The target is a bacterial DUF2262 domain-containing protein.

Target sequence: MTKAELETITVWDENGLGNLSLFIPLFSESLNVVLFPDYDQPREVTDKMTAIVNDLLQIKPEQLGRVKELLWEECLFAFHVADYGVEQQEGETHVEAHLREFGISNAEDALSKGTIKEIHIADEFTNRYAEIKVDTCSDNYISLVVKNGRIIDFGDDGVHLGWFEEDDLYLHKKRQKLMAE

Starting nanobody, numbered sequentially along its chain: QVQLQQSGGGLVQAGGSLRLSCAASGRKYRNSPRGWFRQAPGKEREFVGGISRYGLLTTYADSVRGRFTISRDDAKATVYLQMNSLKPEDTAVYYCATGLSSGFRRYPGRGGIWGQGTQVTVSS

The predicted pose of the binder on its target:
Amino acid sequence: MTKAELETITVWDENGLGNLSLFIPLFSESLNVVLFPDYDQPREVTDKMTAIVNDLLQIKPEQLGRVKELLWEECLFAFHVADYGVEQQEGETHVEAHLREFGISNAEDALSKGTIKEIHIADEFTNRYAEIKVDTCSDNYISLVVKNGRIIDFGDDGVHLGWFEEDDLYLHKKRQKLMAE
Amino acid sequence: QVQLQQSGGGLVQAGGSLRLSCAASGRKYRNSPRGWFRQAPGKEREFVGGISRYGLLTTYADSVRGRFTISRDDAKATVYLQMNSLKPEDTAVYYCATGLSSGFRRYPGRGGIWGQGTQVTVSS
């Protein structure tokens, strides 16, 4: 898509955010997209926003396997580190009890029992970022992080995208350390 | 219904300390990330700091870095903002929030859940 085409379909709200709807090939559905201008910038579509939109439109369906993998990883992480108040049955681990209670058996379940909500596009950083917002099967609200057209990791709503500027594995390493405890 | 209940705050002399609390009700938000924001009279609400799920990472605005510390106690579903070396410029209504966009940007994401606000007044 061109910058002019995007500008035509973007509606700017009272908070200075651009709102539009796009068909996203990766998910075979139309999703709401929210444009986040850098601080104190005018309410307009930029070249970087346009590039990020085109990154998203070019993500091939084969990347859906990566989405399933990350949502499964998020599910296992959440059930490992958190207490949802699930009663363990004899012979179960903490994680197994949660998987049973939530009805989650595999990566396909992690995707199908979650909901892809919307996409946020940031124009603050040197790299091109989008966040695919997901209500997960573990009752969390997270971002799948797209960097320069590649789905690299997930983070929760406290994640600062600047952490990925030098290291795509920044949060993955942090989670792995916590999982080992 | 899920709510964020704030407590703490009040009047303190410059150089003093205060601790604010933000407690979540309900299972879904017990371990959720929390952001702290503040709004001085006649100014826009600004980001103060945030803590990720499970305390994995914290982030602070430059104006408070080194003076404010965010911590969490998930057993109590509570996030704390410890404010040290307070300045008159820190006078504001402080808000906690969850369900926001990554990085706790100046515009909260849709579906954000906010506490009721807590006044902090720092006298010279």

All structures and binding effects here are computed and await experimental confirmation.

## Trial 1: CDR1 and CDR3

Is there any binding benefit from the nanobody swaps R27->S and L100->T?

Prediction: None, the pair is a liability. Neither this variant nor the starting design, our first reference, can be placed reliably on the target, so contacts offer no explanation.

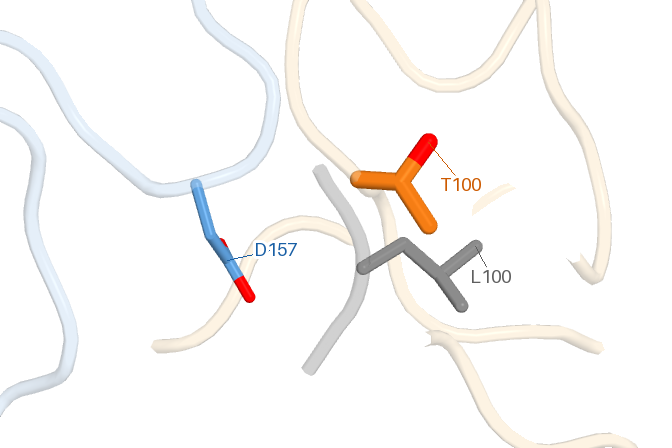
L100->T beside target D157, with the old side chain gray, the new one orange and the target blue. Each close-up shows one of several predicted models, with close polar atoms joined by dashes; some don't hold up in repeat predictions, and the text doesn't count them.

## Trial 2: CDR3

Would the L100->I variant bind less well than the reference?

Prediction: No, about as well. Binder I100 makes a backbone hydrogen bond to target D157, which needs no particular side chain. The swap is not kept.

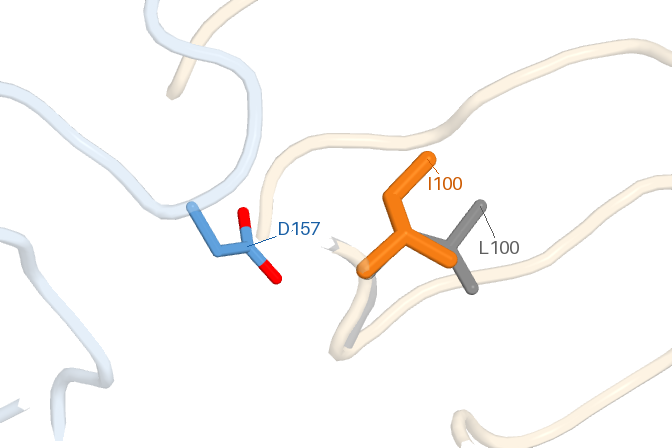
L100->I beside target D157.

## Trial 3: CDR2

How does S52->R alter the way the binder recognises the target?

Prediction: Recognition worsens. Arginine adds bulk and charge, but without a dependable pose the cause is unclear. The reference stays.

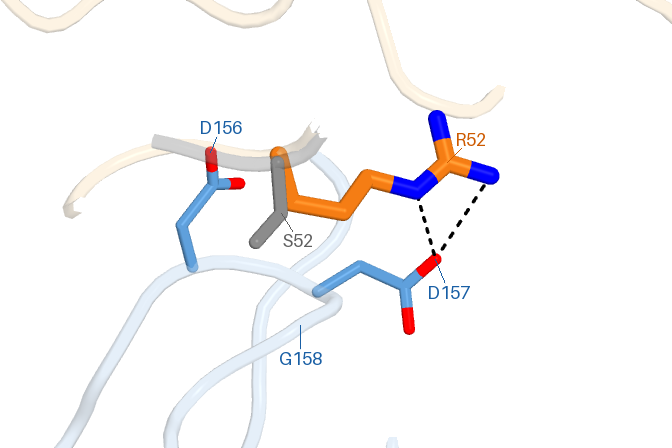
S52->R near target D156, D157 and G158, with the old binder overlaid on the new pose.

## Trial 4: CDR2 and CDR3

Is the variant with L57->G and G99->L a poorer binder than the reference?

Prediction: No, it is a far better binder, and becomes the reference. A credible pose emerges, with binder G57 grazing target W163 and binder L99 brushing target D157. Removing leucine's bulk may let CDR2 settle against the target's helix, but these faint contacts cannot tell us which swap matters.

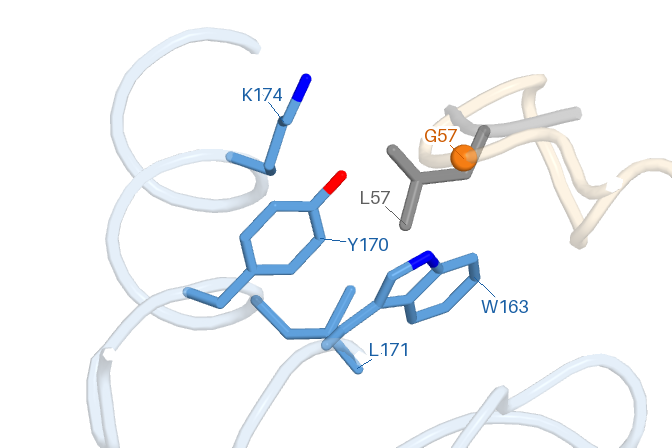
L57->G near target W163, Y170, L171 and K174.

## Trial 5: CDR2 and CDR3

What do R53->V and S102->V do to the strength of the complex?

Prediction: They weaken it, and are dropped. Binder position 53 keeps its packing and backbone hydrogen bond with target D156. Valine at 102 packs more widely, reaching target F36 and H120, but lacks the hydroxyl that bonds to target L161's backbone, a possible cost.

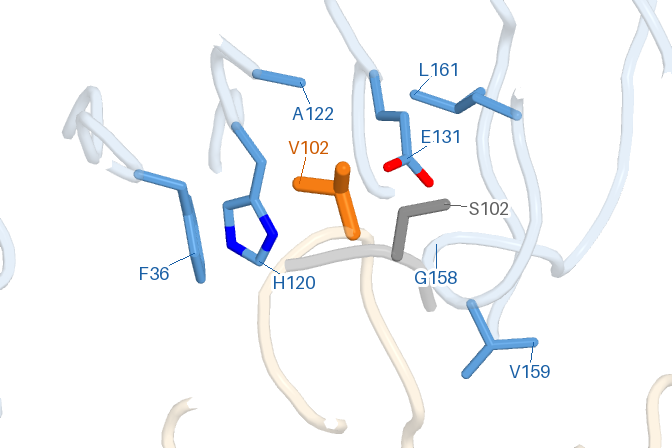
S102->V among target F36, H120, E131 and L161.

## Trial 6: CDR3

Where does the variant with S101->Y and R105->N stand in binding?

Prediction: Far behind the reference, which stays. In the reference, binder S101 and R105 hydrogen-bond to the backbone of the target's D157 to V159 loop. The variant has no reliable pose, suggesting that one or both help anchor CDR3.

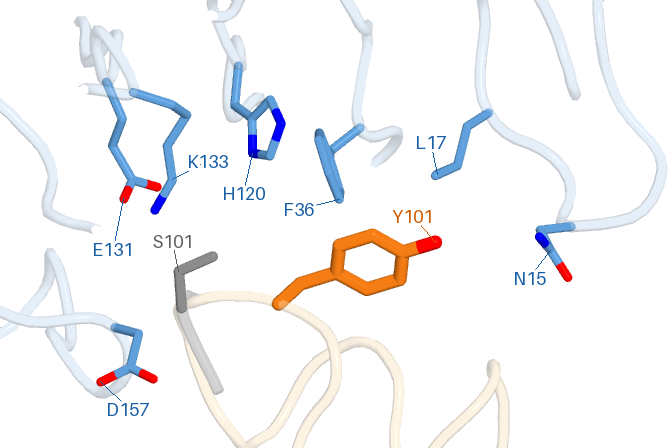
S101->Y near target F36, H120, E131 and D157.

## Trial 7: CDR1 and CDR3

Does binding benefit from K28->A with R106->S?

Prediction: No, they are a severe liability and are discarded. Binder K28 rests against target D139, and binder R106 against target Y39. Shortening both leaves no trustworthy pose, perhaps because this acidic surface favors long, positive side chains.

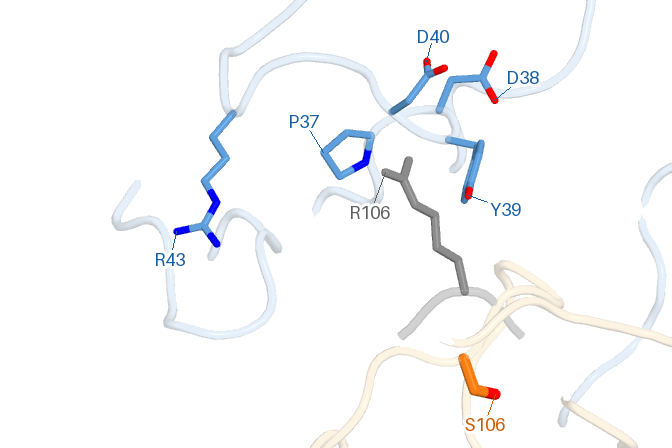
R106->S near target D38, Y39 and D40.

## Trial 8: CDR2

Would the variant with S52->D and R53->Y bind less well than the reference?

Prediction: Yes, less well, so neither is kept. Binder Y53 adds packing against target F77 and N140. However, where serine only skims the surface, binder D52 presses a negative charge against target D156, and repulsion may outweigh that gain.

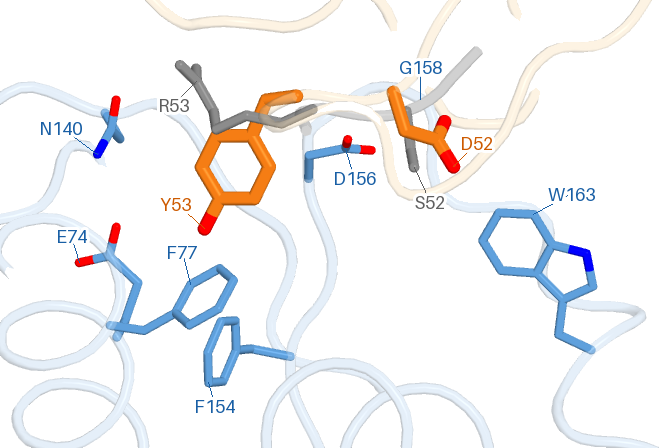
S52->D and R53->Y near target F77, N140 and D156.

## Trial 9: CDR3

How do L100->F and G103->R alter recognition?

Prediction: Recognition worsens, and the reference holds. Binder position 100 remains marginal to the interface. Arginine at 103 packs against target F36 and A122, where glycine makes little contact, but may displace neighbouring S102, which loses its packing with target L161.

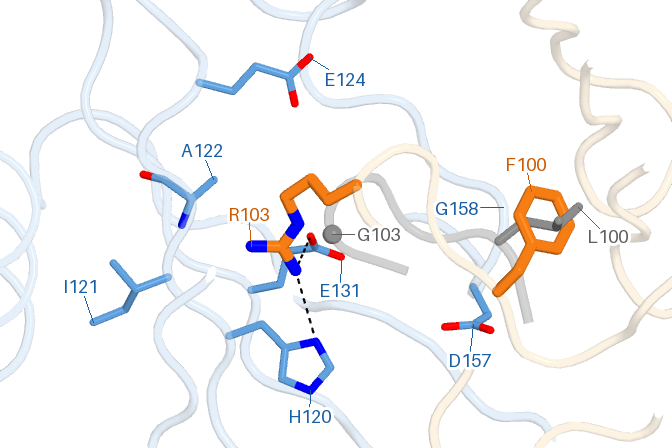
L100->F and G103->R near target A122, E124 and D157.

## Trial 10: CDR1 and CDR3

Do P33->A and R110->Y make a poorer binder?

Prediction: No, a better one, and both carry forward. Binder A33 packs less widely than proline but gains a backbone hydrogen bond to target D157. Position 110 trades a salt bridge with target E118 and a hydrogen bond to N19 for new packing against F36 and H120. An aromatic ring plausibly suits these target strands, though either swap could be responsible.

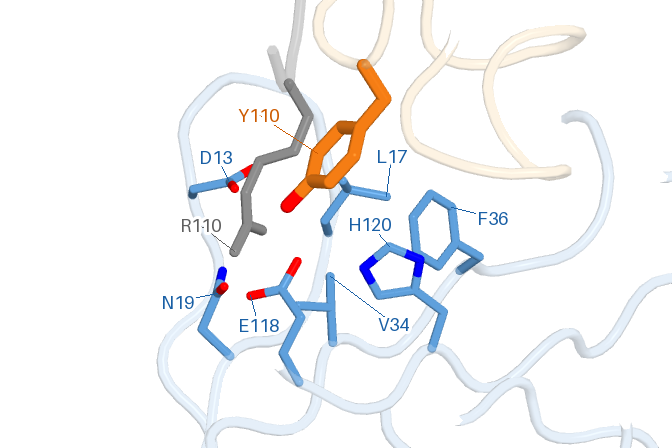
R110->Y near target L17, F36, E118 and H120.

## Trial 11: CDR2 and CDR3

What do T59->H and G103->Y do to the strength of the complex?

Prediction: They weaken it, and are set aside. Binder H59 keeps threonine's contact with target H160 but loses W163. Binder Y103 gains packing against target F36, A122 and L161, while CDR1 loses bonds to target Y84 and D139. The added bulk may shift the nanobody.

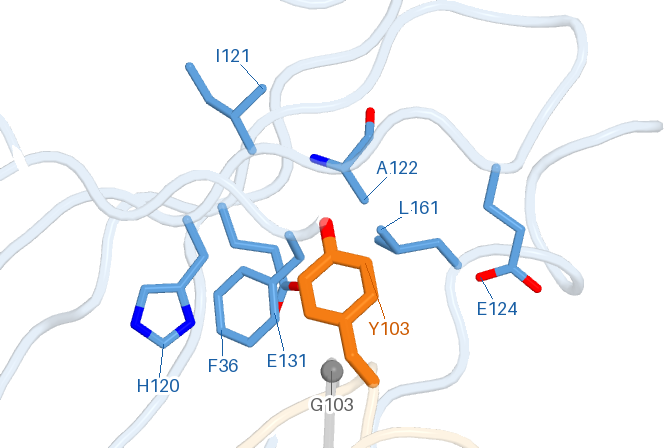
G103->Y near target F36, A122 and L161.

## Trial 12: CDR1 and CDR2

Where do K28->N and G57->I leave binding?

Prediction: Far behind the reference, which is retained. Binder position 28 loses its salt bridge with target D139. Binder I57 leans on target W163 and K174 while other CDR2 contacts disappear. Like the original leucine, it may prop the loop away.

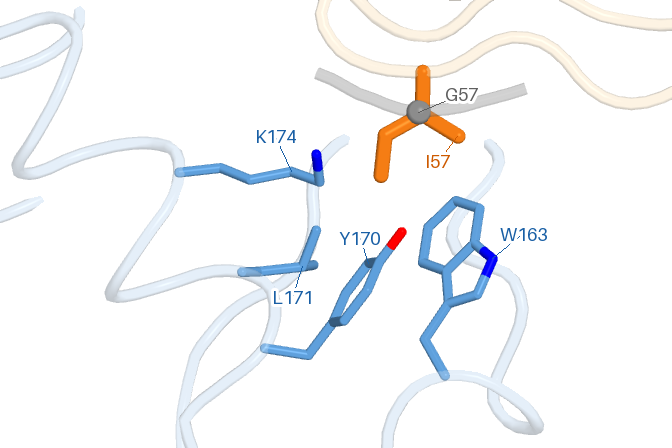
G57->I near target W163 and K174.

## Trial 13: CDR3

Any binding benefit from R106->A?

Prediction: None, it is a major liability, so arginine stays. Binder R106 forms salt bridges with target D38 and E124 and lies against Y39, whereas alanine makes no lasting contact. This lone swap suggests that both reach and charge matter here.

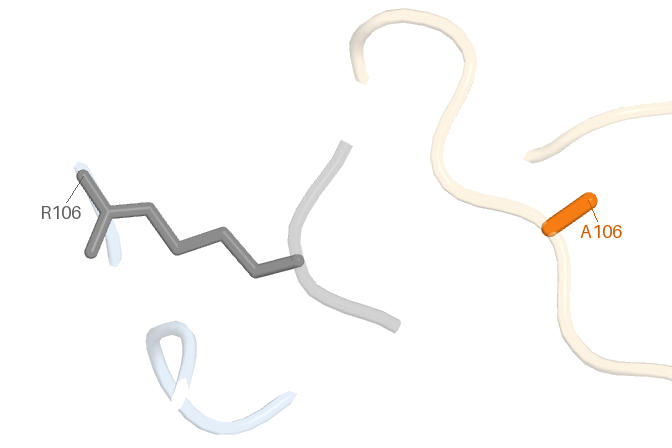
R106->A, with the old binder overlaid on the new pose and no target residue near enough to draw.

## Trial 14: CDR2 and CDR3

Would the variant with T59->M and S102->M bind less well?

Prediction: Yes, less well, and it is dropped. Binder position 59 still contacts target H160 and W163. Position 102 exchanges a hydrogen bond to target E131 for broader packing. As with valine, hydrophobic contact may be a poor substitute for serine's hydroxyl.

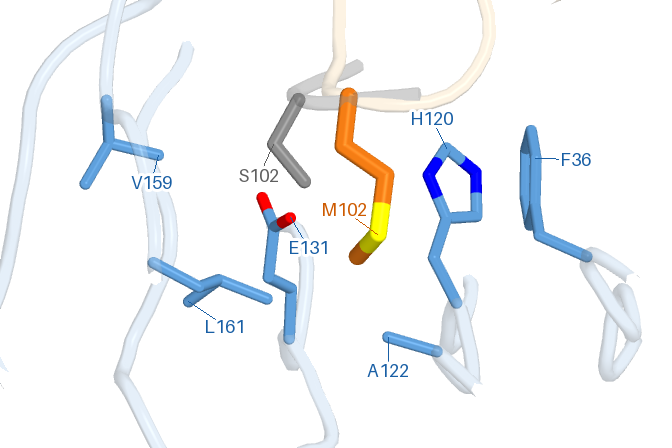
S102->M among target F36, H120, E131 and L161.

## Trial 15: CDR2 and CDR3

How do R53->G and Y107->F alter recognition?

Prediction: Recognition is essentially unchanged, and the reference stays. Binder G53 loses arginine's bonds to target N140 and D157 but keeps the backbone bond to D156. Binder F107 loses a hydrogen bond to target P37 but still packs against L17 and F36. The lost bonds may be dispensable, or offset by new contacts elsewhere.

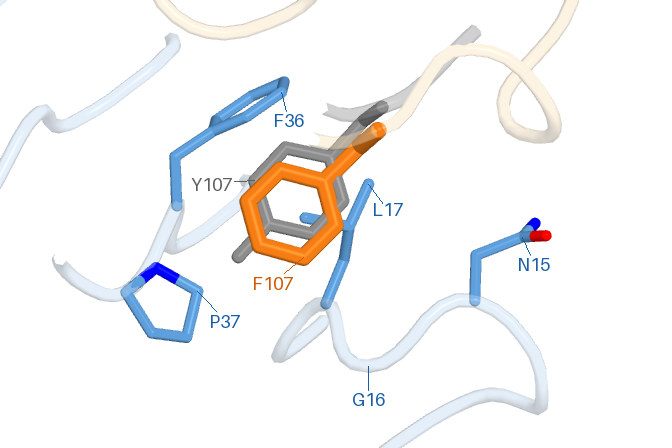
Y107->F near target L17, F36 and P37.

## Trial 16: CDR1 and CDR3

Is the variant with R27->K and L99->T a poorer binder?

Prediction: Yes, a poorer binder, so neither is adopted. Binder T99 hydrogen-bonds to the backbone of target D157, which leucine only brushes. Binder K27, however, loses arginine's packing and hydrogen bond with target Y84, so charge alone may not suffice there.

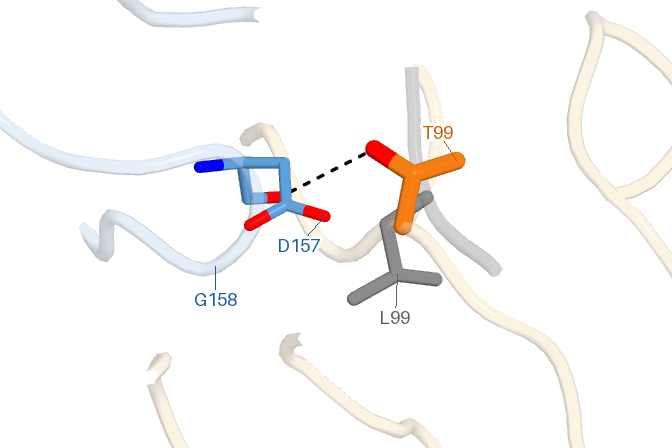
L99->T beside target D157 and G158.

## Trial 17: CDR3

What does F104->G do to the strength of the complex?

Prediction: It strengthens it, giving a new reference. The phenylalanine has no stable target contact, and glycine scarcely reaches target F36. The gain is probably indirect: a more flexible loop may let binder S101 make its new contacts with target H120 and E131, although binder K28 and S102 each lose a polar contact.

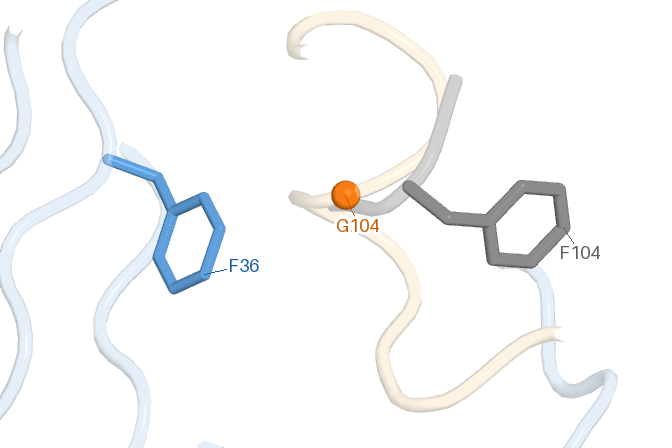
F104->G near target F36.

## Trial 18: CDR2

Where does the variant with R53->L and T59->V stand in binding?

Prediction: Far behind the reference, and it is discarded. Binder L53 loses the salt bridge to target D157, while binder V59 keeps threonine's packing against target H160 and W163. Glycine at 53 loses that bridge without a net penalty, so the contacts do not fully explain this drop.

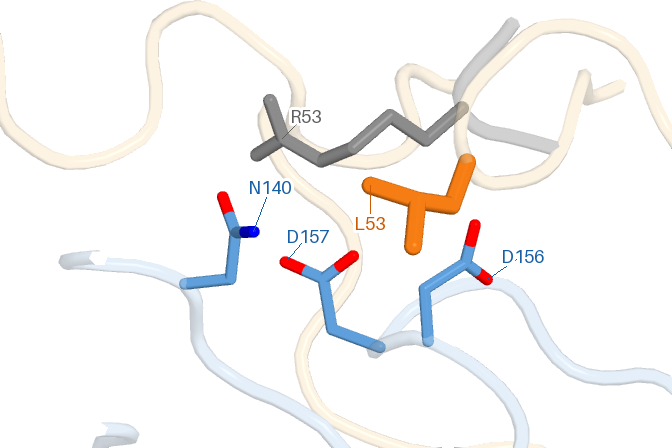
R53->L near target N140, D156 and D157.

## What the target wants

The best design comes from trial 17 and carries P33->A, L57->G, G99->L, F104->G and R110->Y. It is predicted to bind far better than the start, with a confidently modelled interface.

Final sequence: QVQLQQSGGGLVQAGGSLRLSCAASGRKYRNSARGWFRQAPGKEREFVGGISRYGLGTTYADSVRGRFTISRDDAKATVYLQMNSLKPEDTAVYYCATLLSSGGRRYPGYGGIWGQGTQVTVSS

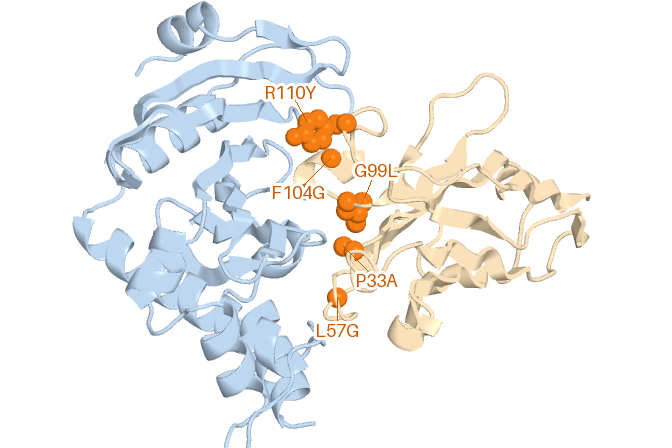
The final complex, target pale blue and binder pale orange, with changed side chains as orange spheres.

The predictions favor a binder that grips the target's D156 to H160 loop through hydrogen bonds involving backbone atoms, here from binder A33, R53 and R105. Binder Y54 and L56 cover the helical patch around target F77, while aromatic rings at 107 and 110 cover target L17 and F36.

Single swaps support arginine at binder position 106, facing target Y39 and E124, and glycine at 104. Mostly paired swaps suggest, less firmly, glycine at 57 and 103, serine at 52, 101 and 102, threonine at 59, and keeping R27 and K28.

The predictions disfavor either charge at binder position 52, bulk at 57 or 103, hydrophobic replacements at 102 and shortening R106. Extra packing alone is a poor guide, since several variants gain it yet are predicted to bind less well.